Client: The target is a bacterial DUF2004 domain-containing protein: MNYLLNKEDFILYESKYVSTYEFDDENINVTIYKDDFTQEEIDFINKLINLYEKNLPKIALACVNSDTFKYCFPEETVESIIPKLGKPIFRRMRNTTLLIYTEHTIDNDHILDIEFEGLYEDIFDVGIDG

The starting antibody Fv, numbered sequentially along each chain, is: VH: EVQLVQSGAEVKKPGESLKISCKGSGYDFTRSFIGWVRQMPGKGLEWMGYIYPLKLKARYSEKFKVQVTISADKSISTAYLQWSSLKASDTAMYYCARDDLLIYPGRVYDVWGQGTLVTVSS VL: DIVMTQTPLSLSVTPGQPASISCRSSQSLLTYSGYNLLHWYLQKPGQSPQLLIYEGTYRFSGVPDRFSGSGSGTDFTLKISRVEAEDVGVYYCMQSVELPLTFGQGTKVEIK

This is the structural model for those sequences.
Amino acid sequence: MNYLLNKEDFILYESKYVSTYEFDDENINVTIYKDDFTQEEIDFINKLINLYEKNLPKIALACVNSDTFKYCFPEETVESIIPKLGKPIFRRMRNTTLLIYTEHTIDNDHILDIEFEGLYEDIFDVGIDG
Amino acid sequence: EVQLVQSGAEVKKPGESLKISCKGSGYDFTRSFIGWVRQMPGKGLEWMGYIYPLKLKARYSEKFKVQVTISADKSISTAYLQWSSLKASDTAMYYCARDDLLIYPGRVYDVWGQGTLVTVSS
Amino acid sequence: DIVMTQTPLSLSVTPGQPASISCRSSQSLLTYSGYNLLHWYLQKPGQSPQLLIYEGTYRFSGVPDRFSGSGSGTDFTLKISRVEAEDVGVYYCMQSVELPLTFGQGTKVEIK
């Protein structure tokens, strides 16, 4: 585990506590709704961040199998997507996590978002343009 | 301070082209959507479309899809609204507004430009 | 398109009295994640719109606590507990669940 966010690493901005951390020379943003801001949520976010790279194949597989990719990007594979994703914004929702990929290189036209429950256990939505 | 500064008022004739601008400052321009909203004289607000500055394709309300072009130049933190041939019915106030992608899950316009009045008359 | 209907369209209020504005949508604005994508804006005379309430209930930074939002799904309310002279203007609700984004027709609030 290379990074450990603490409560003091978050700054309250509007309805969210926001933190930025460096990961492979890139800054990654993390948000937690202020009403859900607890040590338990911070511990959960830390697990998500530290398990991210291990779960890239699962994220890519969910993309390839999605209706969105079958319609928009039918030629992409798990192997072709992984180097194109870039780093996401991690947004904690009430009981799900949203990953927002604004800098992916799959195309020049779309933003990609992925929503899941648990620790990458149930990736139930793959969308474009938010 | 986060700001959107729009180009000045325009007086045009029907058939002329026009490109108005919206310059963002005080934040990372590439981390927000820029939307355009029309307000005809004495009327309410109408959403026209948006662009995410890192991407080439804008999204439009169907009403405006063939009437205007939305674009951006991230190197100078500026979004644009453009007509190829103005009509008298394009007379309105035009606002740009930003949605901070980091903070809001949907399109929430938290910062607005001051507006650009476009007058089209013969 | 999601139709947003505001009532009343005009409201004349004695200073210091409460005001209430209703916004109804033709479809639910409640997301799977449990958030209502309904927002309230105020346009004061001669000014740009400004955000008051987002996601149904959150006050935007700098908005006085006399403003509050409530409701869920298709029915939403903006309340002003004590109207002041600076609250004059046109109030709009807006949905952001789906494109095109749509506004209510506006509610003009005046002091009498």

Consultant: All structures here are modelled, so every effect on binding is a prediction rather than a measurement.

Client: VH Y52 rests against target T102 and I111. Is Y52F a gain-of-affinity replacement?

Consultant: Yes, predicted affinity improves, and this variant becomes the baseline. Phenylalanine keeps both contacts, although VH R59 loses a hydrogen bond to target D109. This largely nonpolar patch probably suits a ring without a hydroxyl.

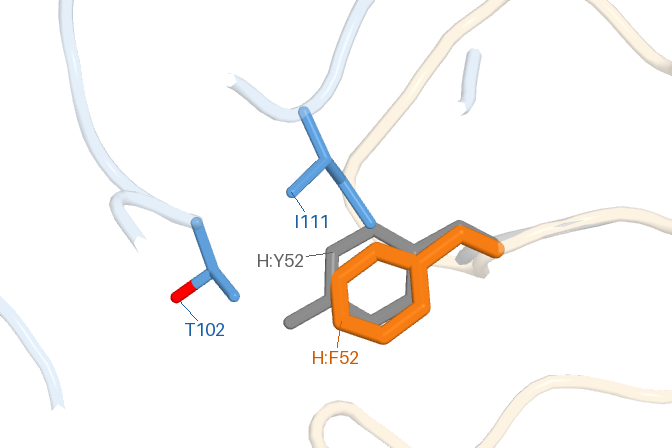
VH Y52F is shown beside target T102 and I111, with the old side chain gray, the new one orange and target residues blue. The close-ups each come from a single predicted structure, whose polar contacts are dashed; the discussion ignores those that don't recur across predictions.

Client: VL E55 touches and hydrogen-bonds to target Y33. What affinity change is expected for E55I?

Consultant: A large decrease, with no reliable binding arrangement. Isoleucine cannot supply that hydrogen bond, which may explain the loss.

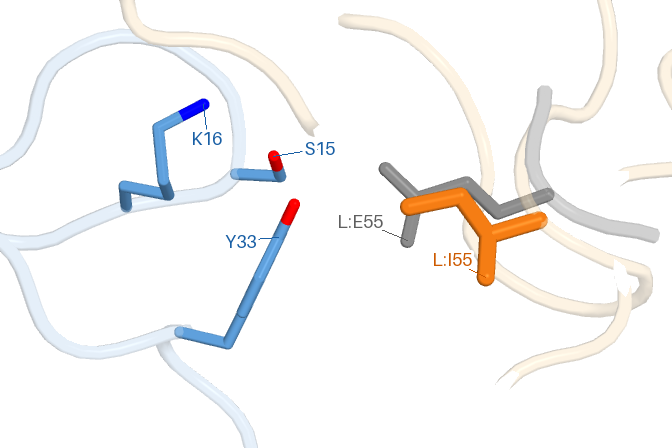
VL E55I is shown with target S15, K16 and Y33.

Client: The backbone of VH Y104 hydrogen-bonds to target R91. Would you expect Y104E to destabilise the complex?

Consultant: Yes, probably severely, and the binder cannot be placed with confidence. A backbone contact alone does not explain why the side chain matters.

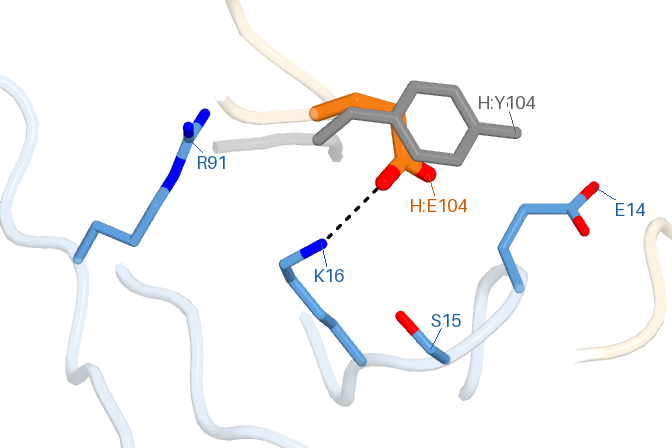
VH Y104E is shown with target E14, S15, K16 and R91.

Client: VH L102 lies against target V18, N29 and T31, and its backbone bonds to target R91. Does L102D enhance affinity over the baseline?

Consultant: No, predicted affinity is greatly diminished, and no dependable complex emerges. Burying a charge against these strands is probably costly.

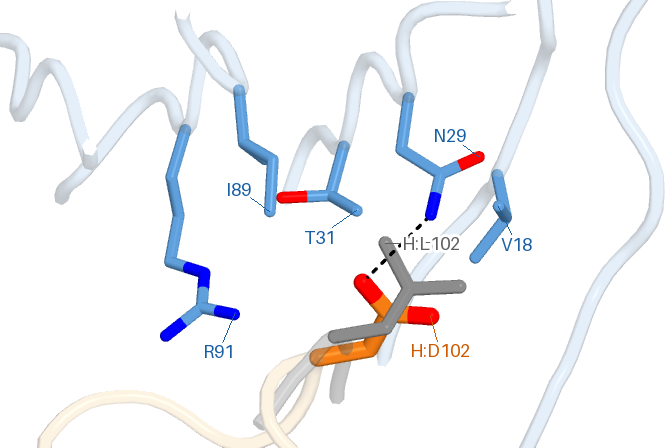
VH L102D is shown with target V18, N29, T31 and R91.

Client: VL Y58 contacts target S15, Y33, K34 and D35, hydrogen-bonding to the last. Does Y58V gain affinity?

Consultant: No, predicted affinity falls sharply, leaving the binding geometry uncertain. Valine probably lacks both the reach and the polar tip this site needs.

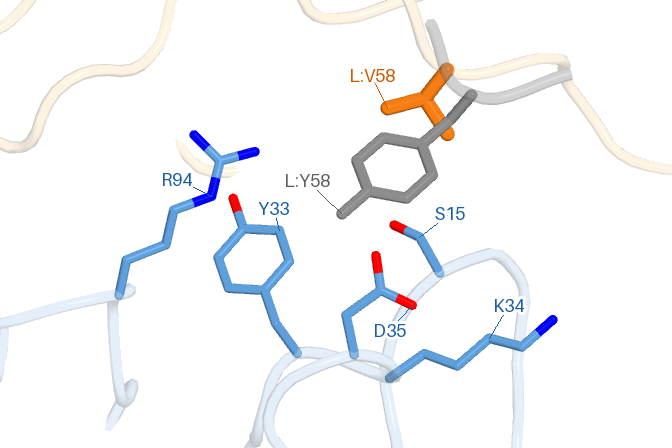
VL Y58V is shown with target S15, Y33, K34 and D35.

Client: What change is expected for VL Y58F, which keeps the ring that meets those residues?

Consultant: A large decrease, again without a trustworthy structure. Only the hydroxyl is removed, suggesting that its bond to target D35 matters.

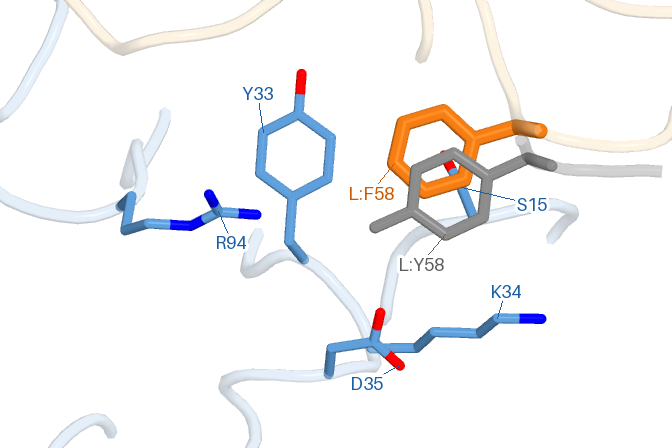
VL Y58F is shown with target S15, Y33, K34 and D35.

Client: VH L101 touches target I89 and I100, with a backbone bond to target R91. Would L101H destabilise the complex?

Consultant: Yes, strong destabilisation is predicted, with no convincing fit. Polar histidine is probably a poor partner for the isoleucines.

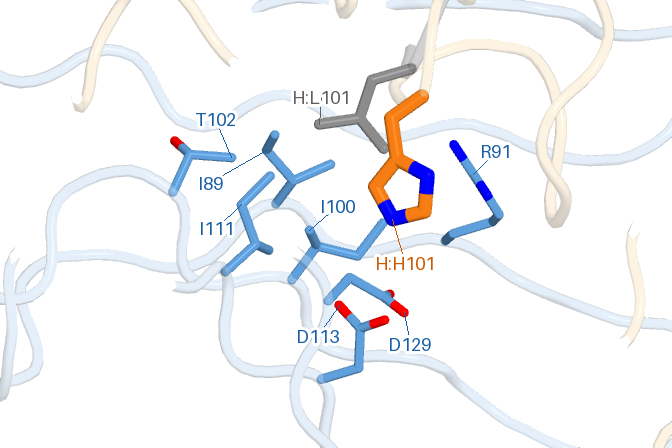
VH L101H is shown with target I89, R91 and I100.

Client: VL F60 leans on target E14. Does F60K show enhanced affinity over the baseline?

Consultant: No, predicted affinity is comparable, so the baseline stays. Lysine keeps the contact and adds a salt bridge to target E14, while VH R59 gains hydrogen bonds. The cost of shedding water may offset these gains.

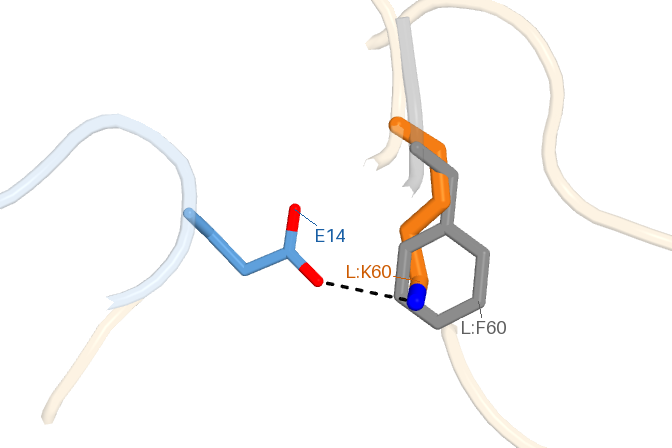
VL F60K is shown with target E14.

Client: VL Y35 sits against target Y33, M93 and R94. What is the expected affinity change for Y35V?

Consultant: A large increase, and the replacement joins the baseline. Valine only grazes those residues, but VH L54 now reaches target E103, VH P105 meets target M93, and VH R107 bonds to target G130. Some contacts elsewhere are lost, yet removing bulk may let VH settle better.

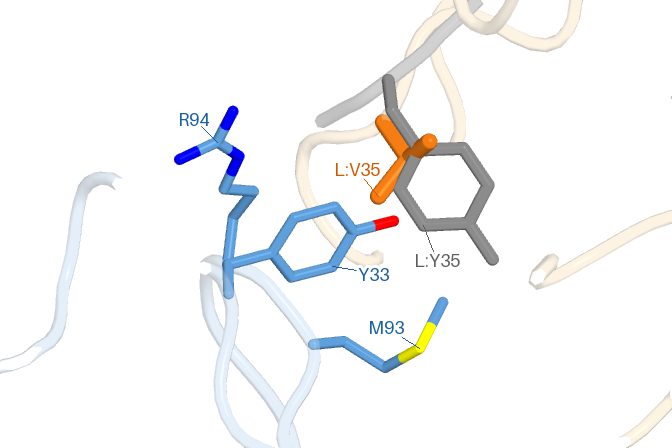
VL Y35V is shown with target Y33, M93 and R94.

Client: VH R107 hydrogen-bonds to the backbone of target D129 and G130. Would you expect R107L to destabilise the complex?

Consultant: Yes, it is likely destabilised. Leucine makes no lasting target contact, presumably because it lacks arginine's length and hydrogen-bond donors.

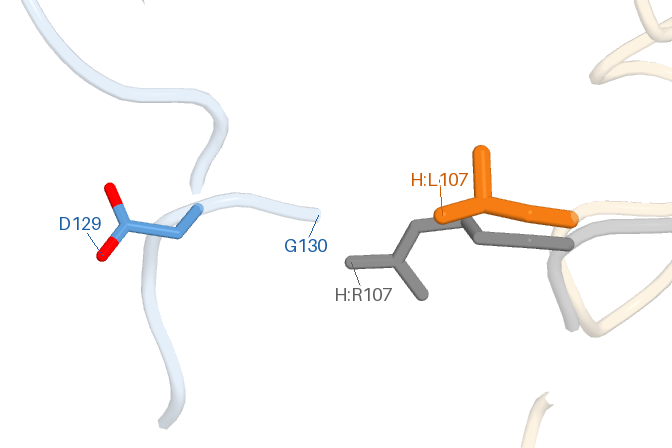
VH R107L is shown with target D129 and G130.

Client: VL Y32 contacts target T96, E117 and F124, hydrogen-bonding to E117 and, through its backbone, to target N95. Does Y32N enhance affinity?

Consultant: No, computed affinity is comparable, and the baseline stands. Asparagine retains only the contact with target F124. The contacts do not explain why so little changes.

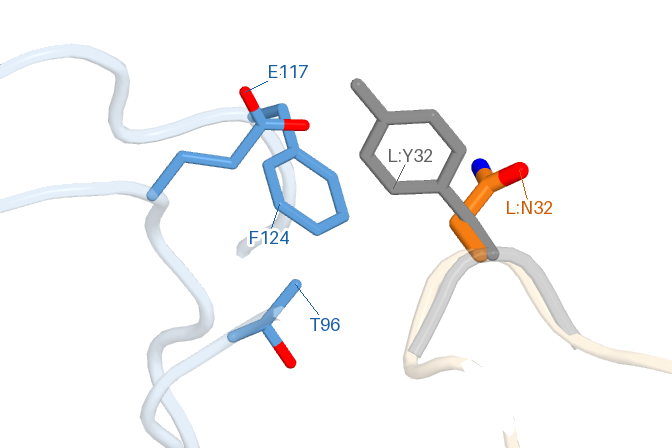
VL Y32N is shown with target T96, E117 and F124.

Client: VH F52 rests on target T102 and I111. Is F52W a gain-of-affinity replacement?

Consultant: No, it greatly reduces predicted affinity and gives no reliable placement. Tryptophan is probably too bulky for this space.

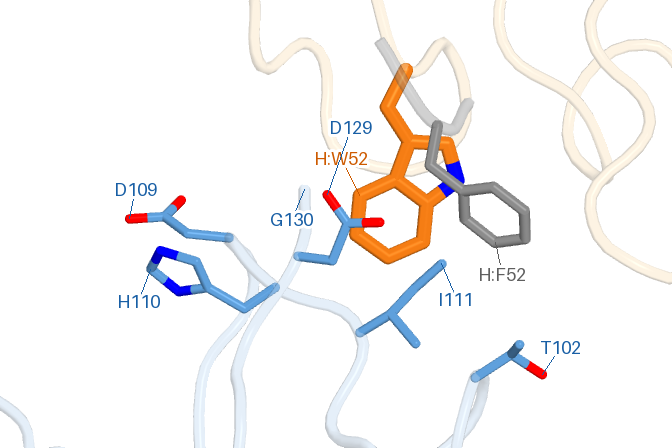
VH F52W is shown with target T102, I111 and nearby residues.

Client: VH K57 touches target D109. What affinity change do you expect for K57A?

Consultant: An increase, making this variant the baseline. Alanine just brushes target D109 and H110, while VH K55 trades contacts with target T102 and D109 for ones with H104, D107 and N108. A shorter side chain may let CDR-H2 fit this target loop better.

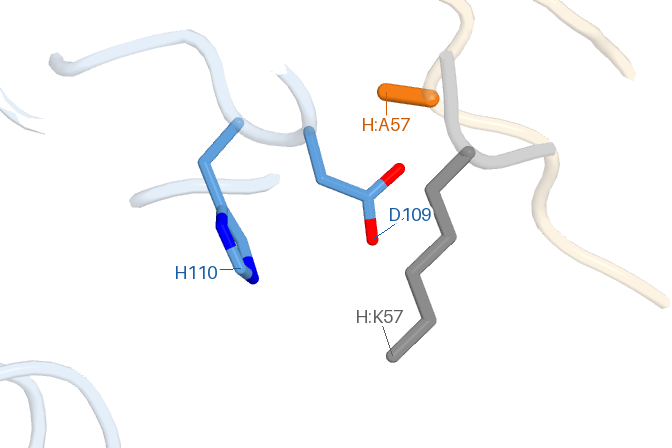
VH K57A is shown with target D109 and H110.

Client: VL S33 touches target M93 and shares backbone hydrogen bonds with target R94 and N95. Would S33G destabilise the complex?

Consultant: No, stability likely stays about the same, and the baseline keeps serine. Glycine preserves the backbone bonds, which probably matter more than the side chain.

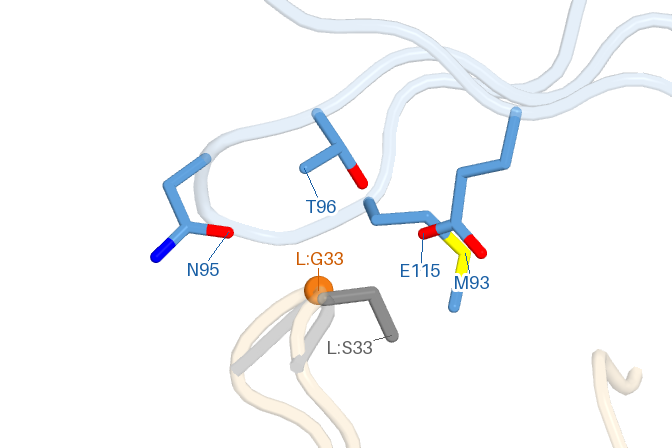
VL S33G is shown with target M93 and N95.

Client: VH K55 bonds to the backbone of target H104 and D107 and lies against H104, N108, H110 and I111. Does K55S enhance affinity over the baseline?

Consultant: No, predicted affinity is greatly diminished. Serine scarcely reaches target N108 and I111, and seems too short to replace lysine's hydrogen bonds in this loop.

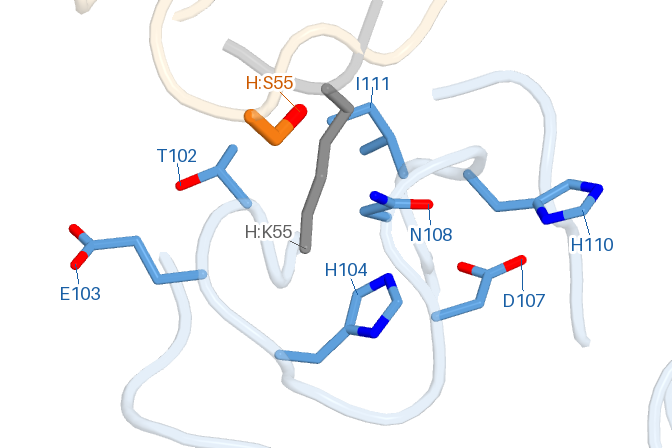
VH K55S is shown with target H104, D107, N108, H110 and I111.

Client: Returning to VH F52, against target T102 and I111, does F52N gain affinity?

Consultant: No, modelled affinity drops steeply. Asparagine holds no steady contact, and VH L54, L101 and L102 each lose some packing. The ring may help seat the neighbouring residues.

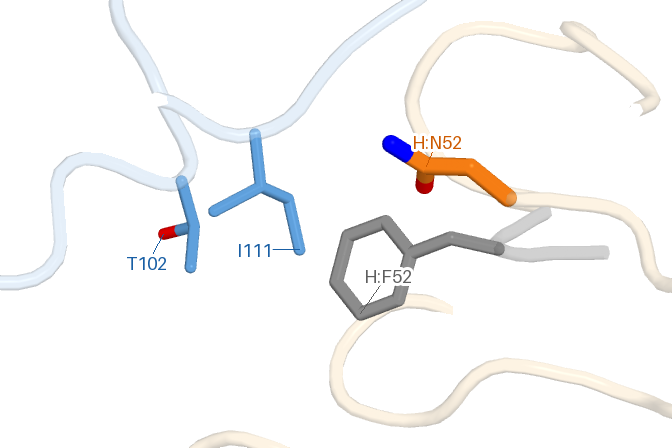
VH F52N is shown with target T102 and I111.

Client: VH Y104 bonds to target R91 through its backbone. Is Y104N a gain-of-affinity replacement?

Consultant: No, it reduces predicted affinity. The backbone bond survives, but VH L102 loses target T31 and VL Y54 loses its bond to target E14. Together with Y104E, this suggests that tyrosine supports the shape of CDR-H3.

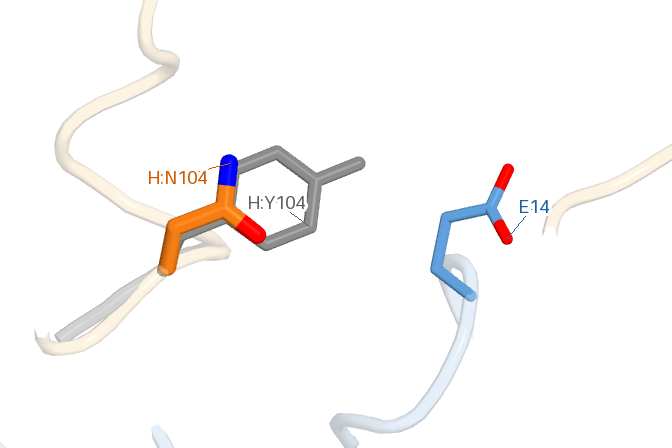
VH Y104N is shown with target E14.

Client: Which variant is best overall?

Consultant: The one combining VH Y52F, VH K57A and VL Y35V, predicted to bind far better than the start: VH: EVQLVQSGAEVKKPGESLKISCKGSGYDFTRSFIGWVRQMPGKGLEWMGYIFPLKLAARYSEKFKVQVTISADKSISTAYLQWSSLKASDTAMYYCARDDLLIYPGRVYDVWGQGTLVTVSS VL: DIVMTQTPLSLSVTPGQPASISCRSSQSLLTYSGVNLLHWYLQKPGQSPQLLIYEGTYRFSGVPDRFSGSGSGTDFTLKISRVEAEDVGVYYCMQSVELPLTFGQGTKVEIK

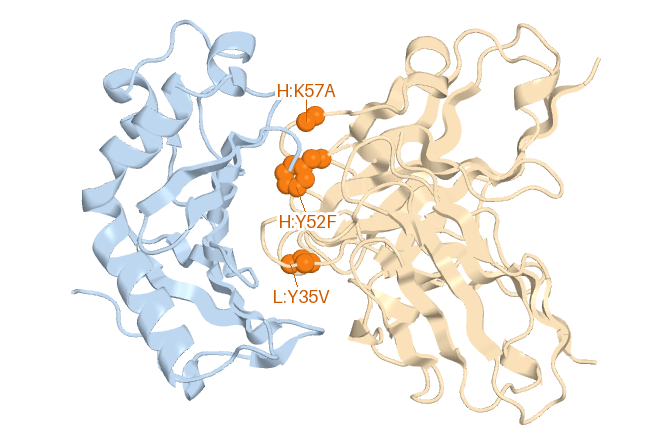
The final complex is shown with the target pale blue, the binder pale orange and the replaced side chains as orange spheres.

Client: What does this target want from a binder?

Consultant: The predictions favour nonpolar packing on its strands: leucines at VH 101 and 102, with backbones bonded to target R91, and phenylalanine at VH 52 against target T102 and I111. They favour long hydrogen-bond donors, VH K55 and R107, for the backbone of the target's loops. VL E55 and Y58 supply polar partners for target Y33 and D35, and tyrosine is preferred at VH 104.

Small side chains fare better at VL 35 and VH 57, while VL 32, 33 and 60 tolerate the replacements tried. The predictions argue against polar or charged groups in place of the leucines, a larger ring or small polar residue at VH 52, shortening the long donors, and removing the carboxylate of VL E55 or the hydroxyl of VL Y58.